Nanobody design against a Rhodococcus glyoxalase

The starting design is a 120-residue nanobody that lays all three CDR loops across a helical stretch and the neighboring strands of a glyoxalase from the Rhodococcus erythropolis group.

Target sequence: MAFDISALNPKQQEVVAFWQGYNVPGEWRLGATDERGATEVFMKGDGFEWSILIEPNGEMATQERRDGGEWETGIEI

Starting nanobody: QVQLQESGGGSVQAGGSLRLSCVASGSNFPPATMDWYRQAPGKQRELVAGITFLGITKYGDFVKGRFTISRDNAKNTVYLQMDSLKPEDTAVYYCAAVGLDPSYRLTRYWGHGTQVTVSS

Co-folded model of the target and the binder:
């Protein structure tokens, strides 16, 4: 599946661009968008995964897990 | 990975102003957030203000509009403009930043702190 964020608003796209700028090897995946426009994106690397919930205004909440593990809330941003 | 250097602390009379600065280094990529915390002797460290790479800000309740956080992403620098200072603002002020560690986990890094002393 191609990772296409063109439907996200500019602030949400800027958040994705920020995380992609770390150049961590892995595959990005678009998740669900809720009725408020908050959109989840995932990045799966070698042995770990991020989940990033991006609000329409650019606020974000992160979770992370190791393969086979449960999601853990990341550091408050 | 990320090293933080504060500056701008010092002594001032009540009602005065100070501007703190903090430069992040040791990474080619800007931190996700940069924040200011403070700790007075015998008290817990508390959030003063935080700012994301997009400029979204938050403040501790005690700030009540007296302090303003800002960030220059090109310089990896965060500022705290402190106005209408009170003796109860006396504390060590710590810069903090959130970035990735070598295992690709988000980690909060801390500076060494800068003393702010407000005299009656």
């Amino acid at each position: 599946m191609a990772f296409d964020i063109s439907a996200l608003n500019p602030k949400q796209q800027e958040v994705v661009a920020f995380w992609q700028g770390y150049n961590v090897p892995g595959e990005w995946r678009l998740g669900a968008t809720d009725e408020r426009g908050a959109t989840e994106v995932f990045m799966k690397g070698d042995g770990f995964e991020w989940s990033i919930l991006i609000e329409p205004n650019g606020e974000m909440a992160t979770q992370e897990r190791r393969d086979g593990g449960e999601w853990e809330t990341g550091i408050e941003i | 990975q990320v090293q933080l250097q504060e500056s701008g602390g010092g002594s001032v009379q009540a009602g005065g102003s100070l501007r703190l600065s903090c430069v992040a280094s040791g990474s080619n990529f800007p931190p996700a957030t940069m924040d200011w915390y403070r700790q007075a002797p015998g008290k817990q460290r508390e959030l003063v203000a935080g700012i994301t790479f997009l400029g979204i800000t938050k403040y501790g309740d005690f700030v009540k509009g007296r302090f303003t956080i800002s960030r220059d992403n090109a310089k990896n620098t965060v500022y705290l403009q402190m106005d209408s200072l009170k003796p109860e603002d006396t504390a060590v002020y710590y810069c903090a930043a959130v970035g990735l560690d070598p295992s690709y986990r988000l980690t909060r890094y801390w500076g060494h702190g800068t003393q702010v002393t407000v005299s009656s």

Numbering is sequential along each chain, with no antibody scheme. In CDR1, Phe29 and Ala32 share the target's aromatic patch of Phe18, Trp19 and Tyr22. In CDR2, Phe53 and Leu54 lie along the helical surface around target Glu14 and Val15, while Lys58 pairs with target Glu76. CDR3 spreads toward the strands: Leu100 rests against target Tyr22 and Trp50, Leu106 against target Trp19, Thr62 and Ile75, and Arg105 forms a salt bridge with target Glu64.

All structures and outcomes here are model predictions, and none has been checked by experiment. Every change is in the nanobody, and each candidate is compared with the working design, the best one so far.

1. Leu54Ser is computed to be neutral. The CDR2 leucine touches target Glu14 and Gly58, whereas serine only grazes Glu14. That suggests the leucine contributes little, and the starting sequence remains the working design.

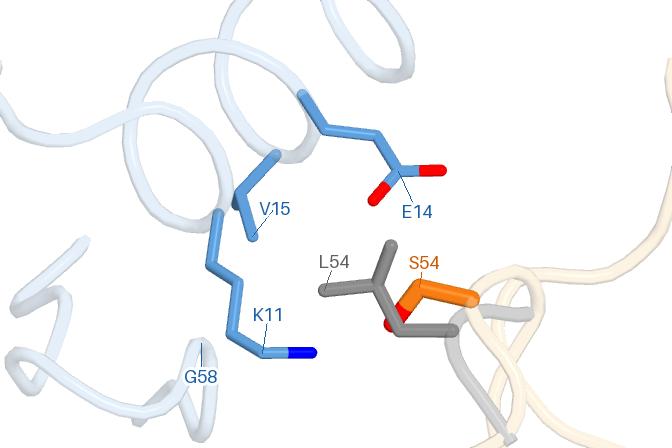
Leu54Ser near target Lys11, Glu14, Val15 and Gly58, with the old side chain gray, the new one orange and target residues blue, as in all close-ups. Here and below, any dashes link polar atoms that lie close in one sampled model; the text goes by what most predictions agree on, which may be fewer bonds.

2. Ile56Val + Val98Met + Ser103Asn is computed to be favorable. The shorter Val56 keeps target Glu59 but gives up Gly58, and the longer Met98 covers target Gly74 as well as Ile75. Asn103 loses the backbone hydrogen bond to target Arg66, while the nanobody's Thr33 and Thr52 settle against target Ile75 and Ile77, respectively. Better coverage of that hydrophobic strand may help, though no single change can be credited. All three enter the working design.

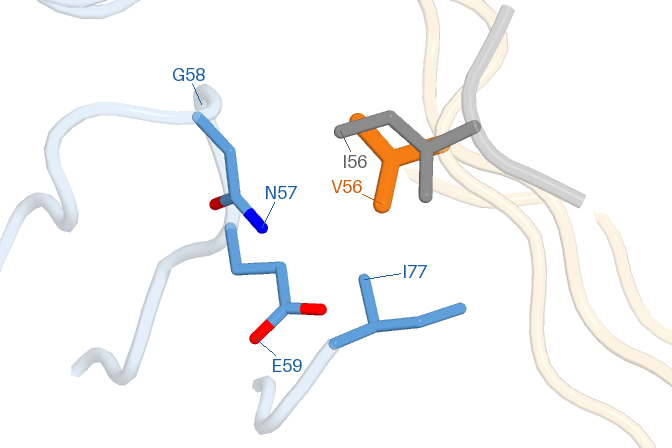
Ile56Val with target Asn57, Gly58, Glu59 and Ile77.

3. With Thr33Lys + Leu54Arg + Leu100Glu, the nanobody is far less likely to bind, by the model, and cannot be placed reliably. Thr33 had been against target Ile75, and Leu100 against target Tyr22 and Trp50. Putting charges on these nonpolar surfaces is plausibly costly, since they would shed water without an obvious partner.

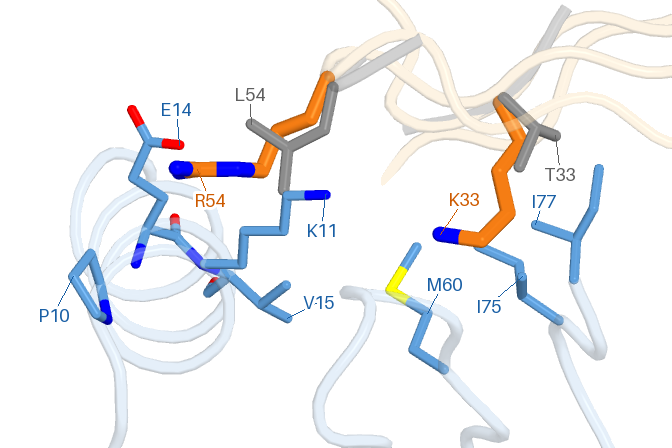
Leu54Arg and Thr33Lys laid onto the earlier design's pose, with target Pro10, Lys11, Glu14, Val15, Met60, Ile75 and Ile77.

4. Thr33Ala + Leu54His + Leu100Trp is computed to be strongly unfavorable, leaving the binding mode uncertain. Alanine offers target Ile75 less surface, and tryptophan may be too large for the leucine's place by target Tyr22 and Trp50. The histidine's share cannot be separated out.

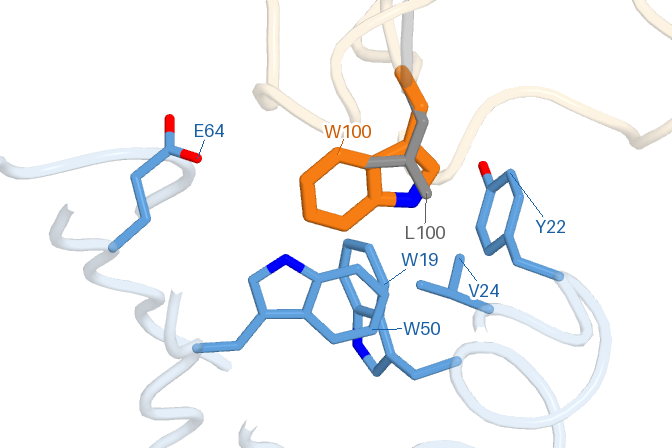
Leu100Trp with target Trp19, Tyr22, Val24, Trp50 and Glu64.

5. Pro30Arg leaves the computed prospects of binding about the same. Where the CDR1 proline only brushes target Phe18 and Tyr22, arginine lies along both and along Gly21, hydrogen-bonds to the Phe18 backbone, and bonds to Tyr22 through its own backbone. The extra contacts bring no clear gain, so proline stays.

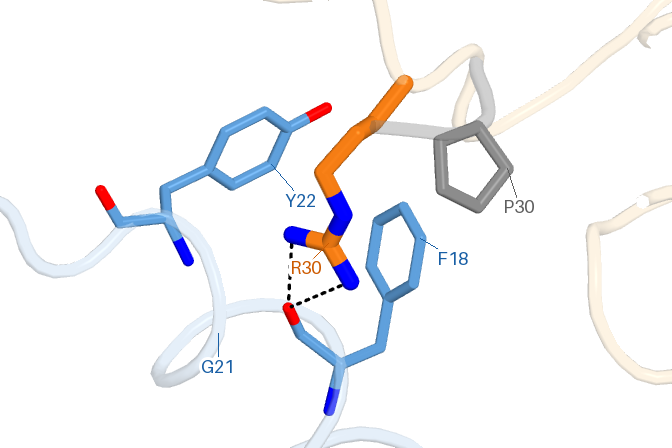
Pro30Arg with target Phe18, Gly21 and Tyr22.

6. For Thr33Arg + Phe53Val + Leu106Phe, the computed effect is neutral. Arg33 trades contact with target Ile75 for a hydrogen bond to the Glu76 backbone. Val53 keeps target Phe18 but no longer reaches Val15 or Met60, while Phe106 spreads from target Trp19 onto Trp50 and the strand from Thr62 to Glu64. Gains and losses may cancel, and the set is not kept.

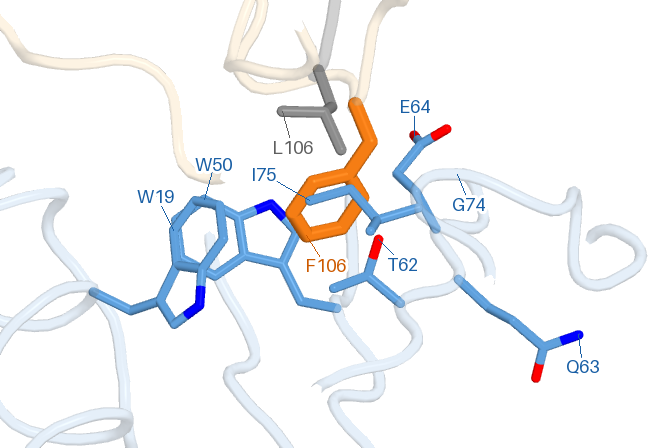
Leu106Phe with target Trp19, Trp50, Thr62, Gln63, Glu64, Gly74 and Ile75.

7. Leu54Val makes the nanobody more likely to bind, by the model. In the working design the leucine touches only target Glu14. Valine nestles against target Lys11, Glu14 and Val15, and its backbone hydrogen-bonds to Lys11. A compact, branched side chain probably lets the loop sit closer to the helix while supplying nonpolar surface that serine lacks. Val54 is carried forward.

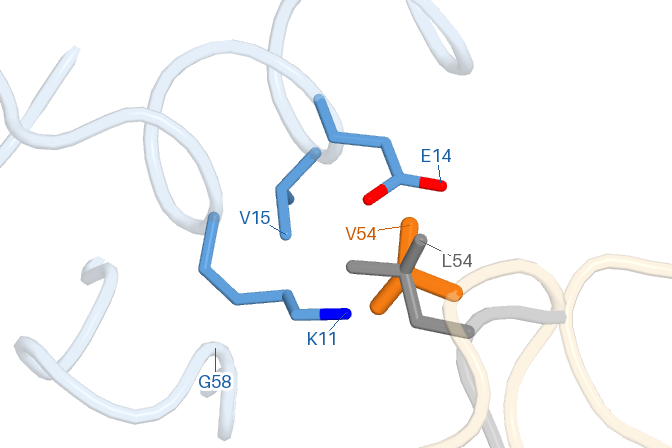
Leu54Val with target Lys11, Glu14, Val15 and Gly58.

8. Phe29Ile + Ala32Glu + Leu106Asp is computed to be highly unfavorable, and no trustworthy arrangement emerges. Ala32 had faced target Phe18 and Trp19, and Leu106 target Trp19 and Ile75, so two carboxylates would flank the same hydrophobic patch. That is a likely cause, although removing the Phe29 ring from target Tyr22 could contribute.

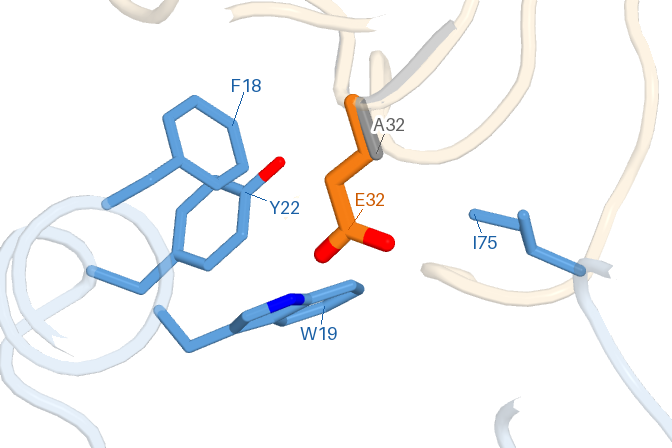
Ala32Glu laid onto the earlier design's pose, with target Phe18, Trp19, Tyr22 and Ile75.

9. Val54Lys is much less likely to bind, by the model. Lysine forms a salt bridge with target Glu14, but the contacts with target Lys11 and Val15 disappear, along with the backbone hydrogen bond. An ion pair competing with water apparently cannot replace the valine's close fit.

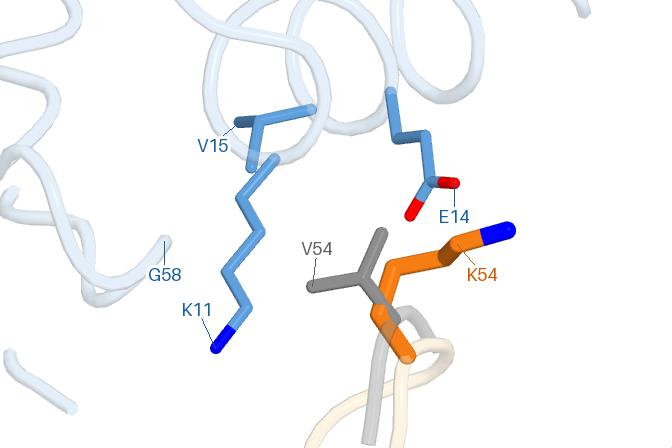
Val54Lys with target Lys11, Glu14, Val15 and Gly58.

10. Val54Arg is computed to be unfavorable. Arginine pairs with target Glu14, retains contact with target Lys11 and hydrogen-bonds to the target's Asn57 backbone, which may explain why it costs less than lysine. It still loses target Val15 and the backbone bond to Lys11, and valine stays.

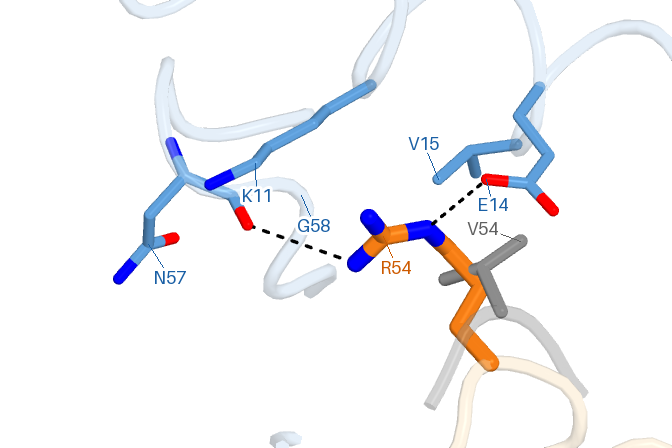
Val54Arg with target Lys11, Glu14, Val15, Asn57 and Gly58.

11. The combination Pro30Lys + Ala32Leu + Phe53Trp is computed to be very unfavorable. Lys30 adds a hydrogen bond to the target's Phe18 backbone, Leu32 extends to target Met60 and Ile75, and Trp53 remains on Phe18. Meanwhile the nanobody's Thr52, Val56 and Lys58 lose their respective contacts with target Met60, Ile77 and the Glu76 backbone. The added bulk may be prying CDR2 away from the strands.

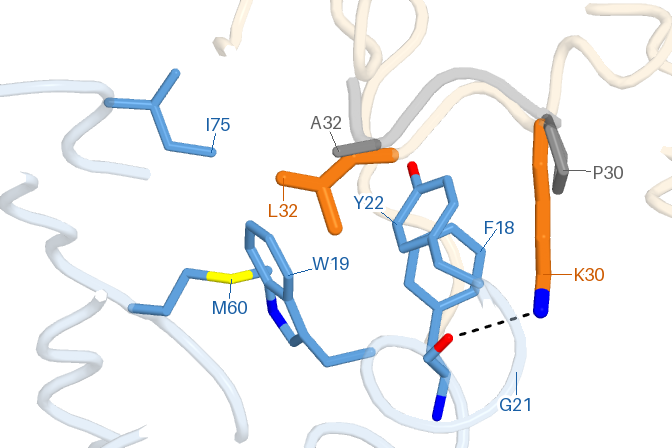
Ala32Leu and Pro30Lys with target Phe18, Trp19, Gly21, Tyr22, Met60 and Ile75.

12. Tyr104Ser makes no real difference to the prediction. The CDR3 tyrosine covers target Val24, Pro25 and Phe48, and serine keeps only Val24. The ring therefore seems dispensable, but with nothing gained the working design is unchanged.

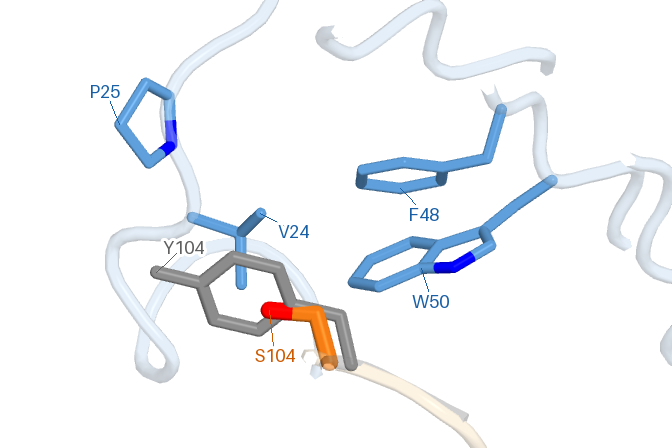
Tyr104Ser with target Val24, Pro25, Phe48 and Trp50.

13. By the model, Phe29Leu + Leu100Phe + Arg105Tyr is far less likely to bind. Leu29 still meets target Tyr22, and Phe100 adds target Trp19 to its Tyr22 and Trp50 contacts. Tyr105 replaces a like-charge encounter with target Arg66 by a hydrogen bond. These contacts look reasonable and do not explain the loss.

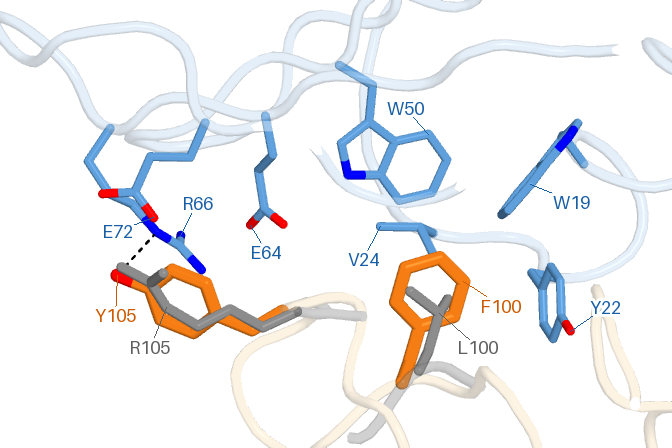
Leu100Phe and Arg105Tyr with target Trp19, Tyr22, Val24, Trp50, Glu64, Arg66 and Glu72.

14. Phe53Asp + Asn103Gln + Tyr104Arg is computed to be strongly unfavorable, and the model cannot settle on a placement. Aspartate would put a charge where Phe53 meets target Phe18, and arginine another by target Val24 and Phe48. Since serine is tolerated at 104, the new charges are likelier culprits than the missing tyrosine. What glutamine does to the backbone bond between Asn103 and target Arg66 is unknown.

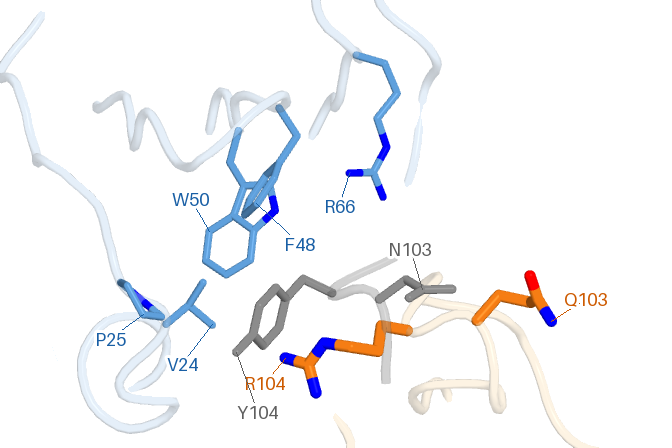
Tyr104Arg and Asn103Gln laid onto the earlier design's pose, with target Val24, Pro25, Phe48, Trp50 and Arg66.

15. Gly50Tyr + Val54Asp + Tyr104Trp leaves the nanobody much less likely to bind, by the model. Tyr50, in CDR2, hardly reaches target Ile77, just like the glycine. Trp104 keeps target Val24 and Phe48 and gains a backbone hydrogen bond to target Trp50. Asp54 forfeits the valine's fit and brings a negative charge close to target Glu14, making it the leading suspect, though it is not tested alone.

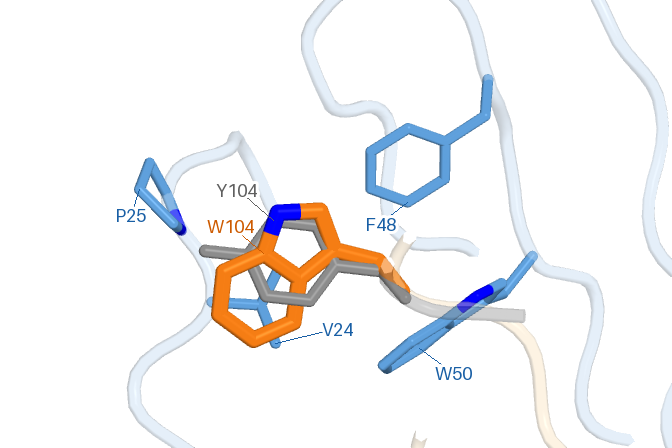
Tyr104Trp with target Val24, Pro25, Phe48 and Trp50.

16. Pro30Arg + Pro102Glu + Tyr104Val is computed to be favorable. Arg30 again lies along target Phe18, Gly21 and Tyr22 and bonds to the Phe18 backbone. Val104 keeps target Val24 and Phe48 and gains a backbone hydrogen bond to target Arg66, as Leu100 does to target Tyr22. Neither proline nor glutamate at 102 makes a lasting contact. Pro30Arg was neutral by itself in an earlier background, so CDR3 may be seating better, but the credit belongs to the set. All three join the working design.

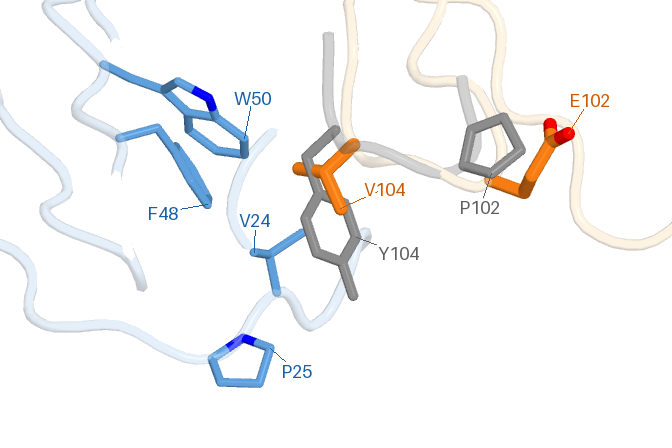
Tyr104Val and Pro102Glu with target Val24, Pro25, Phe48 and Trp50.

17. Leu100Phe + Arg105Leu + Leu106Arg is computed to be highly unfavorable. Phe100 additionally reaches target Trp19 and Glu64, while Leu105 all but leaves target Arg66. Arg106 gains a salt bridge with target Glu64 and hydrogen bonds to the Thr73 and Gly74 backbone, but the nanobody's Thr33 and Thr52 lose target Ile75 and Met60. The contacts give no clear cause, although this candidate shares Leu100Phe and the loss of Arg105 with candidate 13.

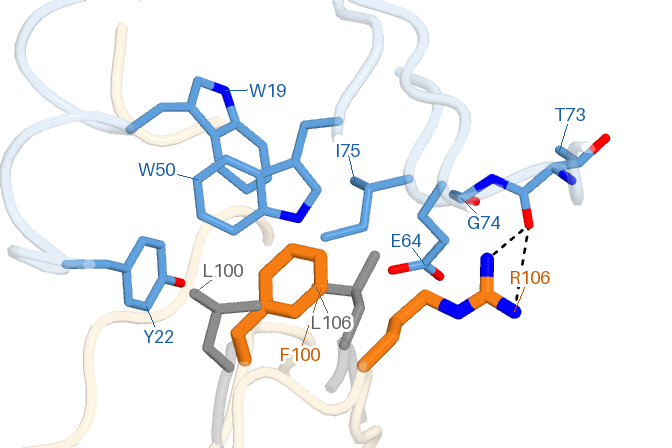
Leu100Phe and Leu106Arg with target Trp19, Tyr22, Trp50, Glu64, Thr73, Gly74 and Ile75.

18. Arg30Leu + Lys58Met + Leu106Tyr is far less likely to bind, by the model, and its position on the target is unresolved. Leucine and methionine cannot make the side-chain hydrogen bonds that Arg30 and Lys58 offer to the target backbone at Phe18 and Glu76. Tyr106 adds bulk and a hydroxyl by target Gly74 and Ile75, but phenylalanine was tolerated there in candidate 6, so size alone is a doubtful explanation.

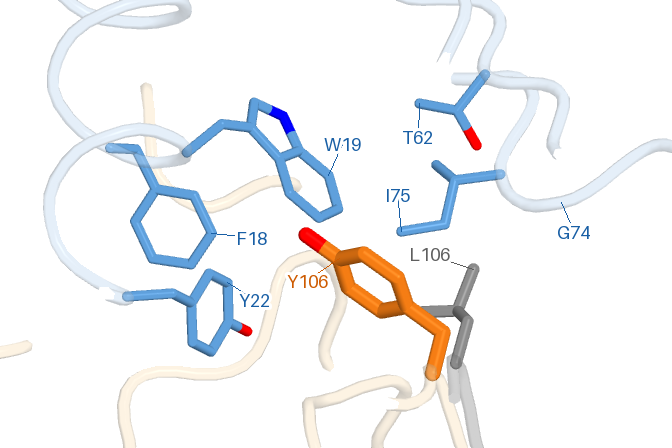
Leu106Tyr laid onto the earlier design's pose, with target Phe18, Trp19, Tyr22, Thr62, Gly74 and Ile75.

19. Thr52Ser + Val56Ile + Met98Leu is computed to be very unfavorable. Without the threonine's methyl group, Ser52 loses target Met60 and Ile77. Ile56 shifts from target Ile77 toward Asn57, while Leu98 keeps target Ile75. The nanobody's Thr33 and Lys58 also lose their hold on target Ile75 and Glu76, suggesting that these conservative changes together loosen the grip on that strand.

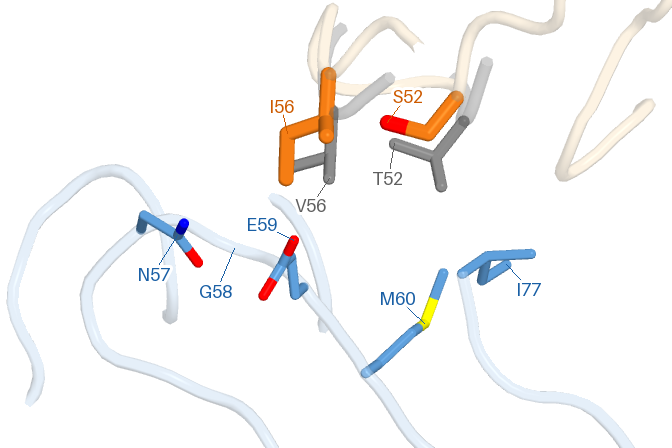
Val56Ile and Thr52Ser with target Asn57, Gly58, Glu59, Met60 and Ile77.

The best design overall is candidate 16, carrying Pro30Arg + Leu54Val + Ile56Val + Val98Met + Pro102Glu + Ser103Asn + Tyr104Val. By the model, it is far more likely to bind than the starting nanobody, and its interface is predicted with confidence.

Final nanobody: QVQLQESGGGSVQAGGSLRLSCVASGSNFRPATMDWYRQAPGKQRELVAGITFVGVTKYGDFVKGRFTISRDNAKNTVYLQMDSLKPEDTAVYYCAAMGLDENVRLTRYWGHGTQVTVSS

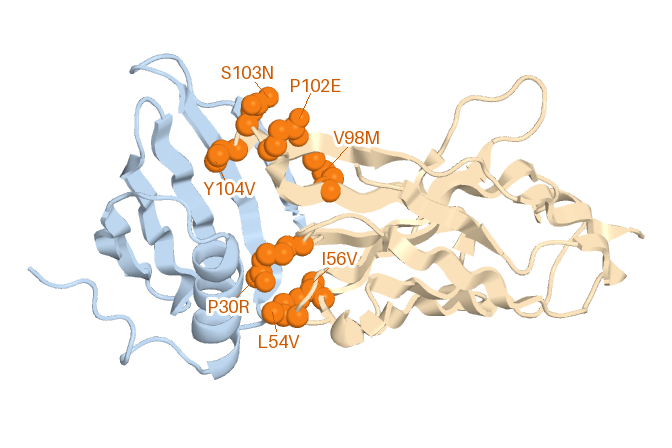
The whole final complex, with the target pale blue, the nanobody pale orange and side chains that differ from the start as orange spheres.

The predictions favor a close, largely nonpolar fit built from modest side chains. The clearest preference is at nanobody position 54, where valine suits target Lys11, Glu14 and Val15 better than leucine, lysine or arginine. On the target's aromatic patch, the favored design has a small Ala32, a hydrophobic Phe53 and an aliphatic Leu100, with Arg30 bonding to the backbone at the rim. Along the target strand from Ile75 to Ile77, it uses Thr33, Thr52, Val56, Met98 and Leu106 for packing and Lys58 for a hydrogen bond. Position 104 appears to need no ring, and valine serves there against target Val24 and Phe48.

The predictions argue against charge at 54, even when it makes a salt bridge. They also caution against charges on the hydrophobic surfaces facing 32, 53, 100 and 106, aromatic residues at 100, and trimming Thr52, though that evidence comes only from combined changes. Throughout, added contacts are no guarantee of better predicted binding, particularly when the neighboring residues lose theirs.